Reshaping a minibinder against a bacterial host attachment protein

Our target is a host attachment protein from Gammaproteobacteria, or possibly one domain of it. The site we are looking at brings together a strand, a serine-rich loop and a largely hydrophobic loop near the end of the chain.

Target sequence: MQKTWIIAAESSRARIFTVSSSSSPLEELETLVHPEGRLHERDMVSDLPGRHADKGGSKSGGRHAFQEKIEPKDQELIYFAKWLADHLTDAHNKGDYKRLIIVAAPAMLGALRRELPERIKQKVILEVDKNVVTQSPEAIRKQLPTFLPSLD

Starting minibinder, 89 residues: MEKPKILSLEEYKEKFPEISDETAKEAYEIIKKHEDKSAKEETLEELAKDAEELFEELVKEFGKYSISDRSNAYQMANLFFEKFLKKLQ

Co-folded model of the target and the binder:
Amino acid sequence: MQKTWIIAAESSRARIFTVSSSSSPLEELETLVHPEGRLHERDMVSDLPGRHADKGGSKSGGRHAFQEKIEPKDQELIYFAKWLADHLTDAHNKGDYKRLIIVAAPAMLGALRRELPERIKQKVILEVDKNVVTQSPEAIRKQLPTFLPSLD
Amino acid sequence: MEKPKILSLEEYKEKFPEISDETAKEAYEIIKKHEDKSAKEETLEELAKDAEELFEELVKEFGKYSISDRSNAYQMANLFFEKFLKKLQ
């Protein structure tokens, strides 16, 4: 069965749904959370001497405070968009879907457009400019068109 | 049964101001071809089948449109079918 996937996404989480008929309720397929290990890539930044603050006399509190101040929200969103784009590309290569509907706030939609290959962007039939990731499947369904493509 | 009032091309362009003129005209012509058929439909199942056919016609043209234009064209079609859906209810 060829399916339409509905992707509800925010900066670090996405939920994937499908429908069994054009007007049916959403069926949730999976929840994706950005792997936390990638959020720590900046540990490889040039402050390596402070990483091993077991040297006496150095103030680990200063290093801690500096490290806490450098997590920009835009970077997390970009990394997740790239990861999600790769995930959707792999799923398409496996034949898991034929069409995409993407539901996300403008920043996430823009990031996904930048990261998705053109052949995957050709599968996007609808974008809905809302962050709905925390809502029930029923509430999300009401924010979508009544009729969704469900067949190939 | 009385035929619902359908938006004109100009009214669609006002609701979807970011859609290109070319895409709006093409989507509108596809939608208009479904007007008489949708007016005859008496069940949700019939209307849903008609909607699938219209969306398939739009998808044939998607390769030349931006994502924004495709999304707006899809929403134009959805707005059209929602008027007939209200008539059934």

The binder meets this site with two helices. Its third helix gathers around the target's Phe147, while its fourth lies across target Ile125 and Leu126. Each variant is made from, and compared with, the best design so far, which we call the incumbent. All the structures and outcomes are computed predictions, and experiments might tell a different story.

1. With binder Glu52 to Arg and Ile67 to Leu applied, predicted binding is reduced. Glu52 hydrogen-bonds to the side chain and backbone of target Ser150, and arginine trades those bonds for a salt bridge with target Asp152. Leucine, meanwhile, exchanges contact with target Lys121 for Arg113. We cannot separate the two effects here, and we keep the starting design.

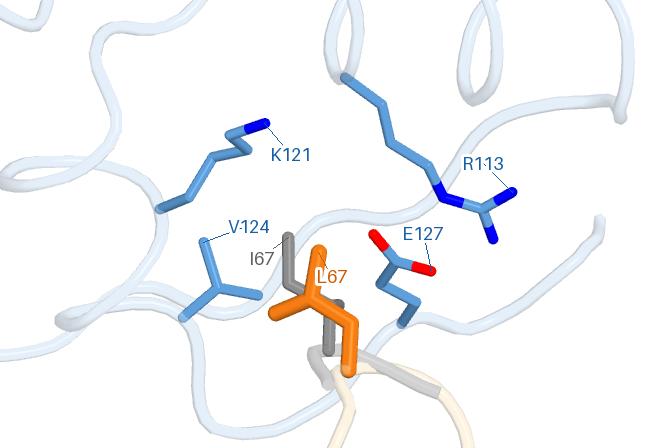
Ile67 to Leu, with the old side chain in gray, the new one in orange, and target Arg113, Lys121, Val124 and Glu127 in blue. Dashes in these pictures mark polar contacts in a single prediction; only those that persist from model to model count as bonds in the text.

2. Under binder Val59 to Ile and Phe81 to Leu, modelled binding is greatly improved. Valine only grazes target Ile125, whereas isoleucine, one carbon larger, rests against both Ile125 and Pro149. Leu81 keeps the contact with target Phe147, and binder Phe55 now reaches Pro149 too. A closer hydrophobic fit is the likely reason, though neither substitution can claim the credit alone. Both go into the new incumbent.

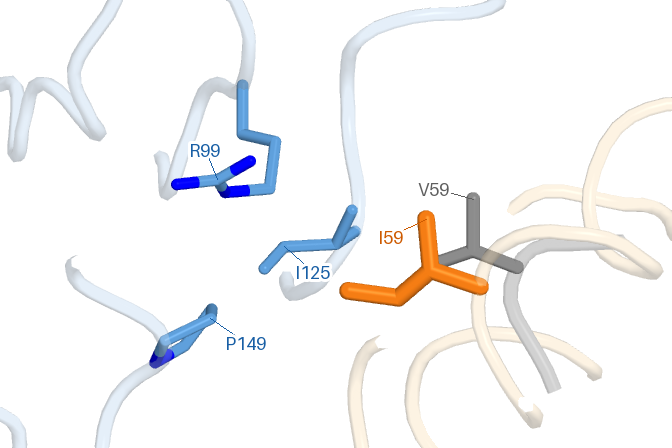
Val59 to Ile, with target Arg99, Ile125 and Pro149.

3. In the model, binder Ala48 to Arg renders the design far less sticky toward the target. Alanine sits against target Phe147, its backbone hydrogen-bonded to target Ser22. With arginine, the complex cannot be placed reliably, so we have no new contacts to read. Perhaps a long, positive side chain fits poorly beside the serine loop. The incumbent stays.

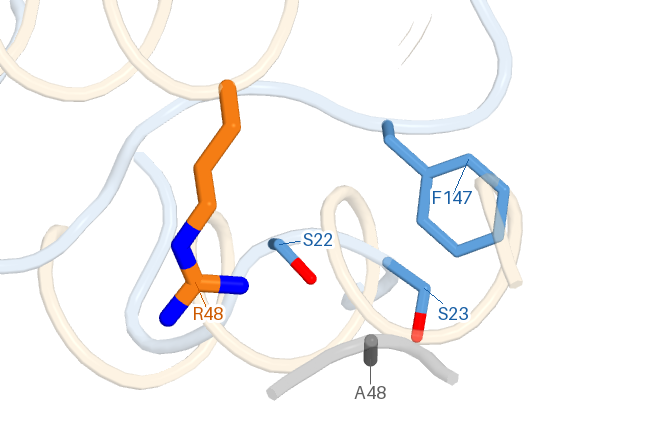
Ala48 to Arg, overlaid on the incumbent's pose, with target Ser22, Ser23 and Phe147.

4. With binder Glu52 to Arg applied alone, binding is expected to weaken. The hydrogen bonds to target Ser150 disappear, and arginine merely brushes that residue and Leu151. Binder Phe55 and Ile59 also lose hold of target Pro149, although Ile59 picks up Arg99. This suggests that glutamate helps hold the loop against its hydrophobic partners, and we keep it.

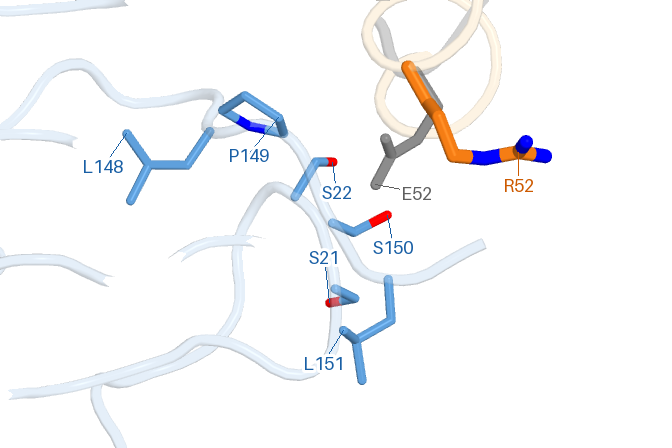
Glu52 to Arg, with target Ser22, Pro149, Ser150 and Leu151.

5. Predicted binding under binder Glu52 to Lys is severely impaired. Lysine also gives up the bonds to target Ser150, making only glancing contact there and at Asp152. The disturbance spreads, as binder Ala48 leaves target Phe147 and binder Ile59 leaves target Ile125 and Pro149. Neither positive side chain can accept hydrogen bonds as a carboxylate does, which may explain both losses. The incumbent stands.

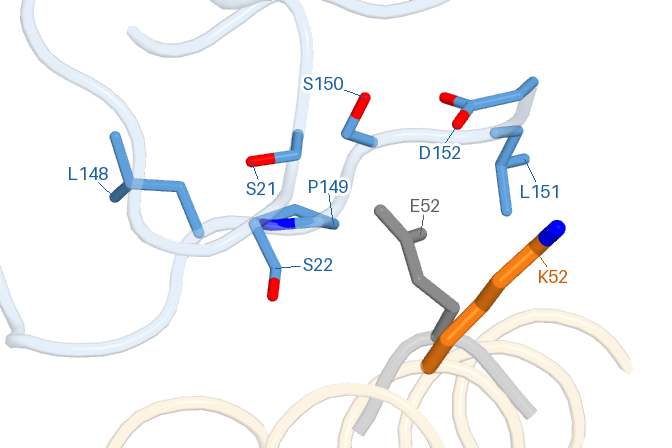
Glu52 to Lys, with target Ser22, Pro149, Ser150 and Asp152.

6. Together, binder Ala48 to Glu and Gln75 to Trp make the design much stickier in the prediction. Glu48 stays against target Phe147 and adds hydrogen bonds to the side chain and backbone of target Ser23. Where glutamine touches only target Leu126, tryptophan's broad ring also covers Leu144 and Pro145. Either gain, or both, could outweigh the contacts lost elsewhere along the binder's third helix. We carry the pair forward.

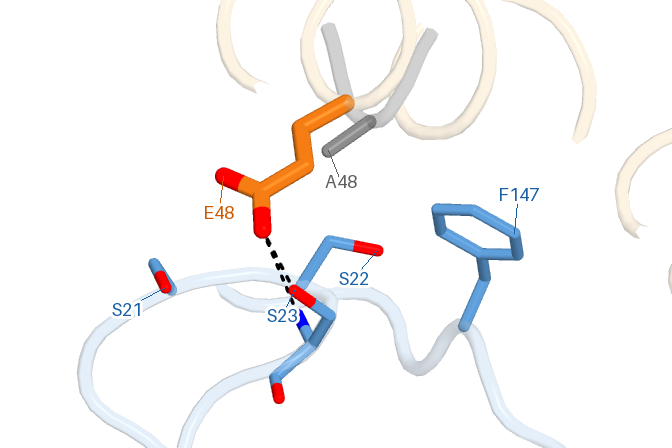
Ala48 to Glu, with target Ser21, Ser22, Ser23 and Phe147.

7. With binder Tyr74 to Met applied, computed binding is enhanced. Tyrosine has the wider set of contacts, including a hydrogen bond to the backbone of target Phe147, and methionine retains just target Ile125 and Pro149. But notice the neighbors: binder Leu44 returns to Phe147, and binder Phe55 gains target Leu148 and Pro149. A slimmer, flexible side chain may let the loop settle against the third helix. Met74 joins the incumbent.

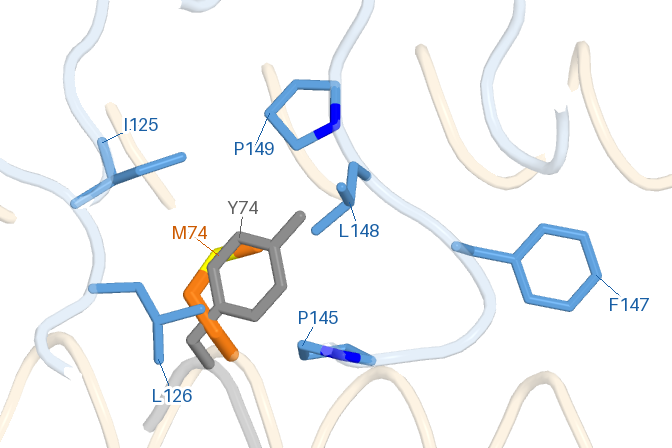
Tyr74 to Met, with target Ile125, Leu126, Pro145, Phe147, Leu148 and Pro149.

8. Modelled binding under binder Gly63 to Lys and Ser71 to Thr is essentially preserved. Threonine does what serine does, touching target Leu126 and hydrogen-bonding to the backbone of target Glu127. Glycine scarcely reaches target Gln122, while lysine brings its positive charge near target Lys123, with no evident net cost to the pair. We adopt neither substitution.

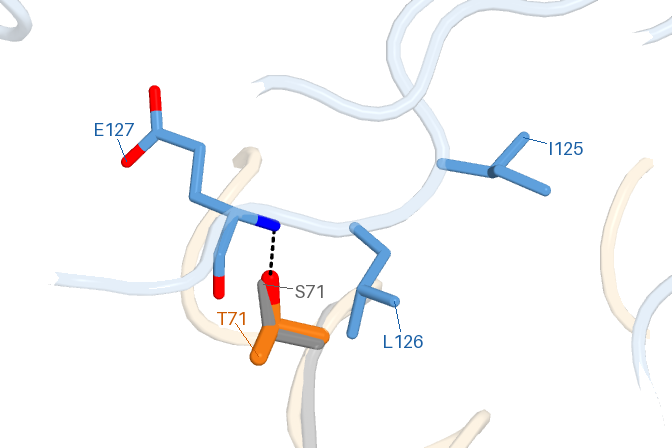
Ser71 to Thr, with target Ile125, Leu126 and Glu127.

9. On its own, binder Ile67 to Leu leaves the design about as sticky as before in the model. Both isomers lie against target Val124 and Glu127, and leucine's added contact with target Arg113 brings no clear benefit. That fits with Arg52 being the liability in our first variant. Ile67 stays.

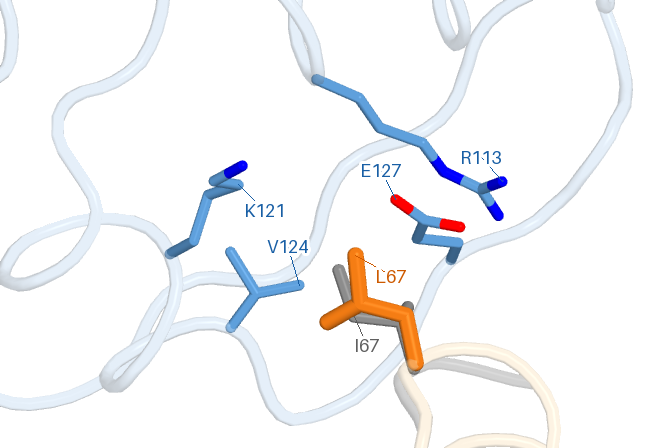
Ile67 to Leu, with target Arg113, Lys121, Val124 and Glu127.

10. With binder Ile67 to Asp applied, predicted binding is maintained. Aspartate forms a salt bridge with target Arg113, but it loses target Val124 and sits near the like charge of Glu127. Nearby, binder Arg70 gains a hydrogen bond to target Gln122, while binder Ser71 slips off target Leu126. The gains and losses plausibly cancel, and the incumbent is unchanged.

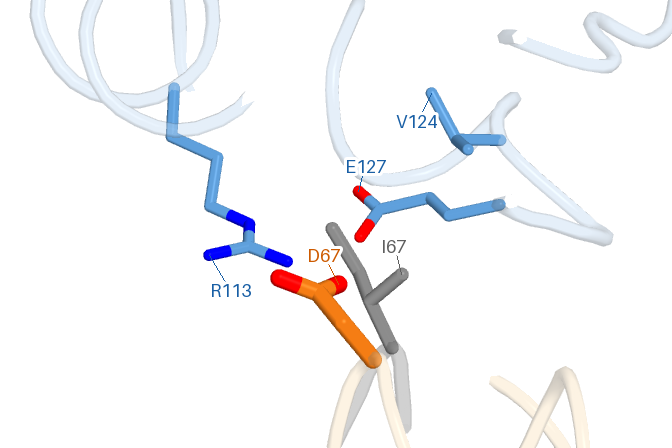
Ile67 to Asp, with target Arg113, Val124 and Glu127.

11. Binding under binder Glu52 to Asp is expected to hold steady. The shorter acid still hydrogen-bonds to the side chain and backbone of target Ser150, although it now leans on Leu151 instead of Pro149. The carboxylate therefore seems to matter more than its exact reach. We stay with Glu52.

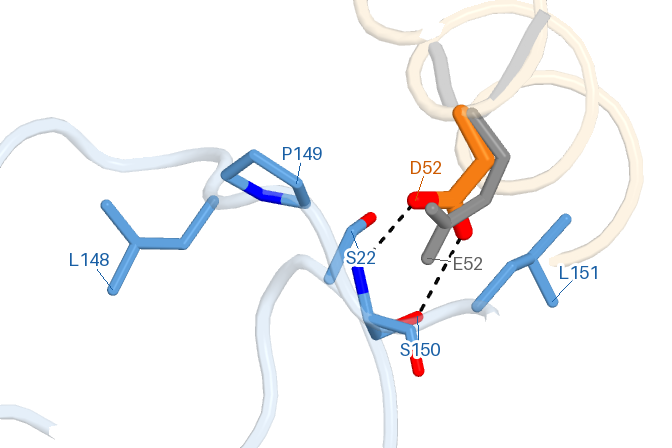
Glu52 to Asp, with target Pro149, Ser150 and Leu151.

12. In the prediction, binder Glu48 to Thr and Arg70 to Tyr render the design far less sticky. Threonine loses the hydrogen bonds to target Ser23 and only skims Ser22 and Phe147. Tyrosine finds target Ile125, but gives up arginine's bonds to the backbone of target Lys121 and Val124. Polar anchors vanish at both positions, so we cannot divide the blame. The incumbent remains.

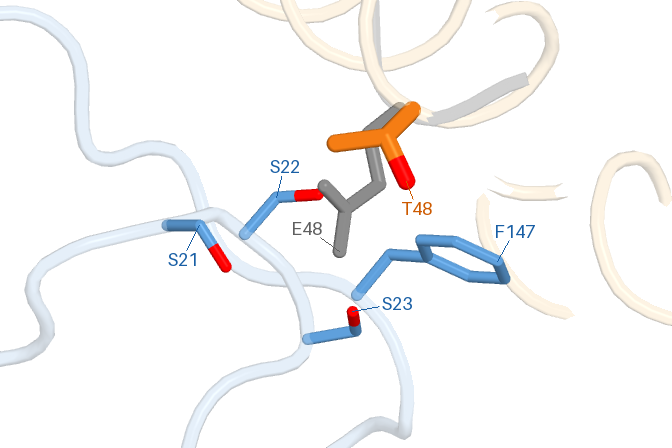
Glu48 to Thr, with target Ser21, Ser22, Ser23 and Phe147.

13. With binder Gly63 to Ala applied, computed binding is about the same. Like glycine, alanine hardly meets target Gln122, though binder Arg70 gains a hydrogen bond to that residue. Position 63 appears too peripheral for an extra methyl group to matter, and we retain glycine.

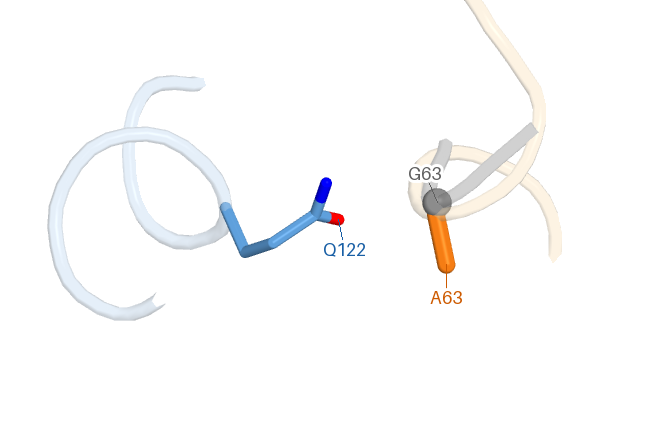
Gly63 to Ala, with target Gln122.

14. Under binder Glu48 to Asp and Glu52 to Phe, modelled binding is sharply impaired. Asp48 holds on to the backbone of target Ser23, but loses the bond to its side chain and the contact with target Phe147. Phe52 rests on target Leu151, yet its ring cannot replace the hydrogen bonds to Ser150. The earlier losses at position 52 make phenylalanine the likelier cause, without proving it. Both glutamates stay.

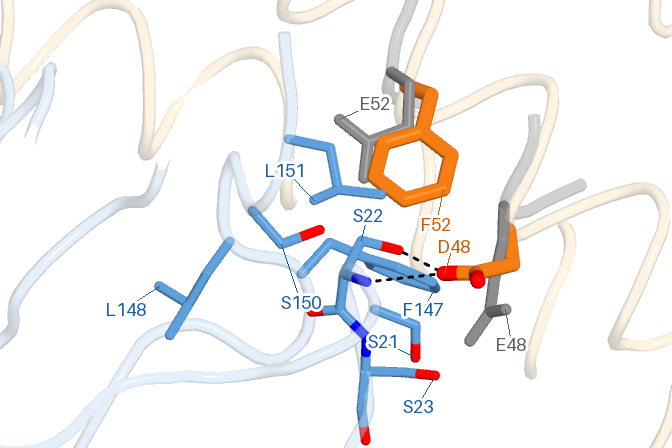
Glu52 to Phe and Glu48 to Asp, with target Ser22, Ser23, Phe147, Ser150 and Leu151.

15. Binder Phe55 to Ile and Glu82 to Met make the design no more or less sticky in the model. Isoleucine touches the same target residues as phenylalanine, Phe147, Leu148 and Pro149, so an aromatic ring seems optional. Methionine stays against target Thr146 without glutamate's hydrogen bond. Elsewhere, binder Glu56 gains a salt bridge with target Arg99, and binder Met74 loses Pro149. The incumbent holds.

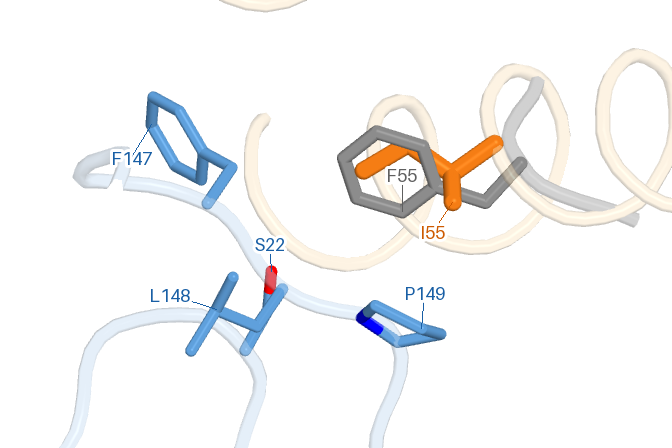
Phe55 to Ile, with target Ser22, Phe147, Leu148 and Pro149.

16. With binder Glu82 to Gly applied, binding is predicted to be maintained. Removing the side chain removes its hydrogen bond to target Thr146 and leaves no lasting contact. That bond apparently contributes little, perhaps because water satisfies both partners about as well. We leave Glu82 in place.

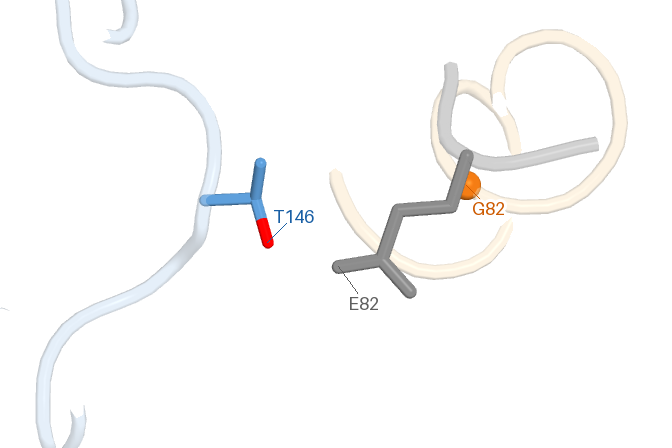
Glu82 to Gly, with target Thr146.

17. Computed binding under binder Glu48 to Asp and Ile67 to Leu is preserved. Aspartate loses target Phe147 and the bond to the Ser23 backbone, but keeps the bond to that serine's side chain. Leucine again adds target Arg113. Since Asp48 is tolerated here, Phe52 looks more clearly responsible for the loss in variant 14. Neither substitution is carried forward.

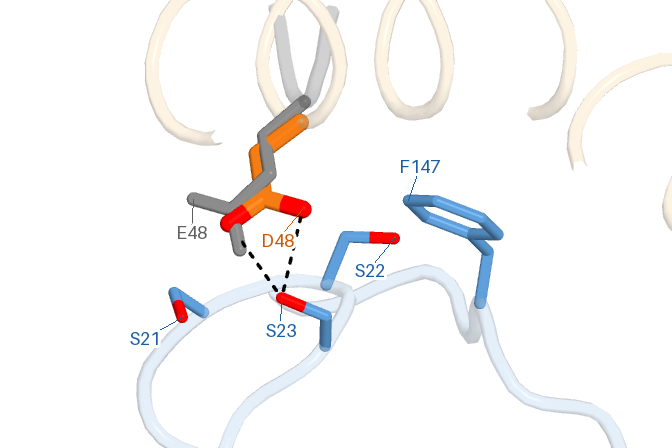
Glu48 to Asp, with target Ser21, Ser22, Ser23 and Phe147.

Our best design is therefore variant 7, which carries Ala48 to Glu, Val59 to Ile, Tyr74 to Met, Gln75 to Trp and Phe81 to Leu. It is predicted to bind far better than the starting design, and its interface is modelled with confidence.

Final sequence: MEKPKILSLEEYKEKFPEISDETAKEAYEIIKKHEDKSAKEETLEELEKDAEELFEELIKEFGKYSISDRSNAMWMANLFLEKFLKKLQ

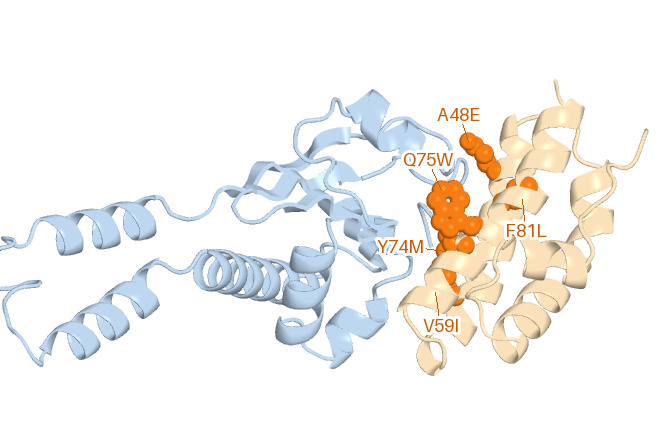
The whole final complex, with the target in pale blue, the binder in pale orange, and side chains that differ from the start as orange spheres.

So what does this target want from a binder? The predictions favor a well-fitted hydrophobic center. Binder Leu44, Leu47, Ala51, Phe55, Leu81 and Leu85 surround target Phe147. Binder Ile59 and Met74 bridge target Ile125 and Pro149, and binder Trp75 covers target Leu126, Leu144 and Pro145. Of the adopted substitutions, only flexible methionine at 74 is shown to help on its own, since the others arrive in pairs.

Around that center, the predictions favor an acid at binder position 52 for target Ser150, and another at 48 for target Ser23, with glutamate or aspartate serving at either. Keeping binder Arg70 for its bonds to the target backbone also looks prudent. Binder positions 63, 67 and 82 tolerate the changes tried, with little to gain. What the predictions argue against is arginine at 48, a positive residue or probably an aromatic one at 52, and giving up the hydrogen bonds at 48 and 70 together.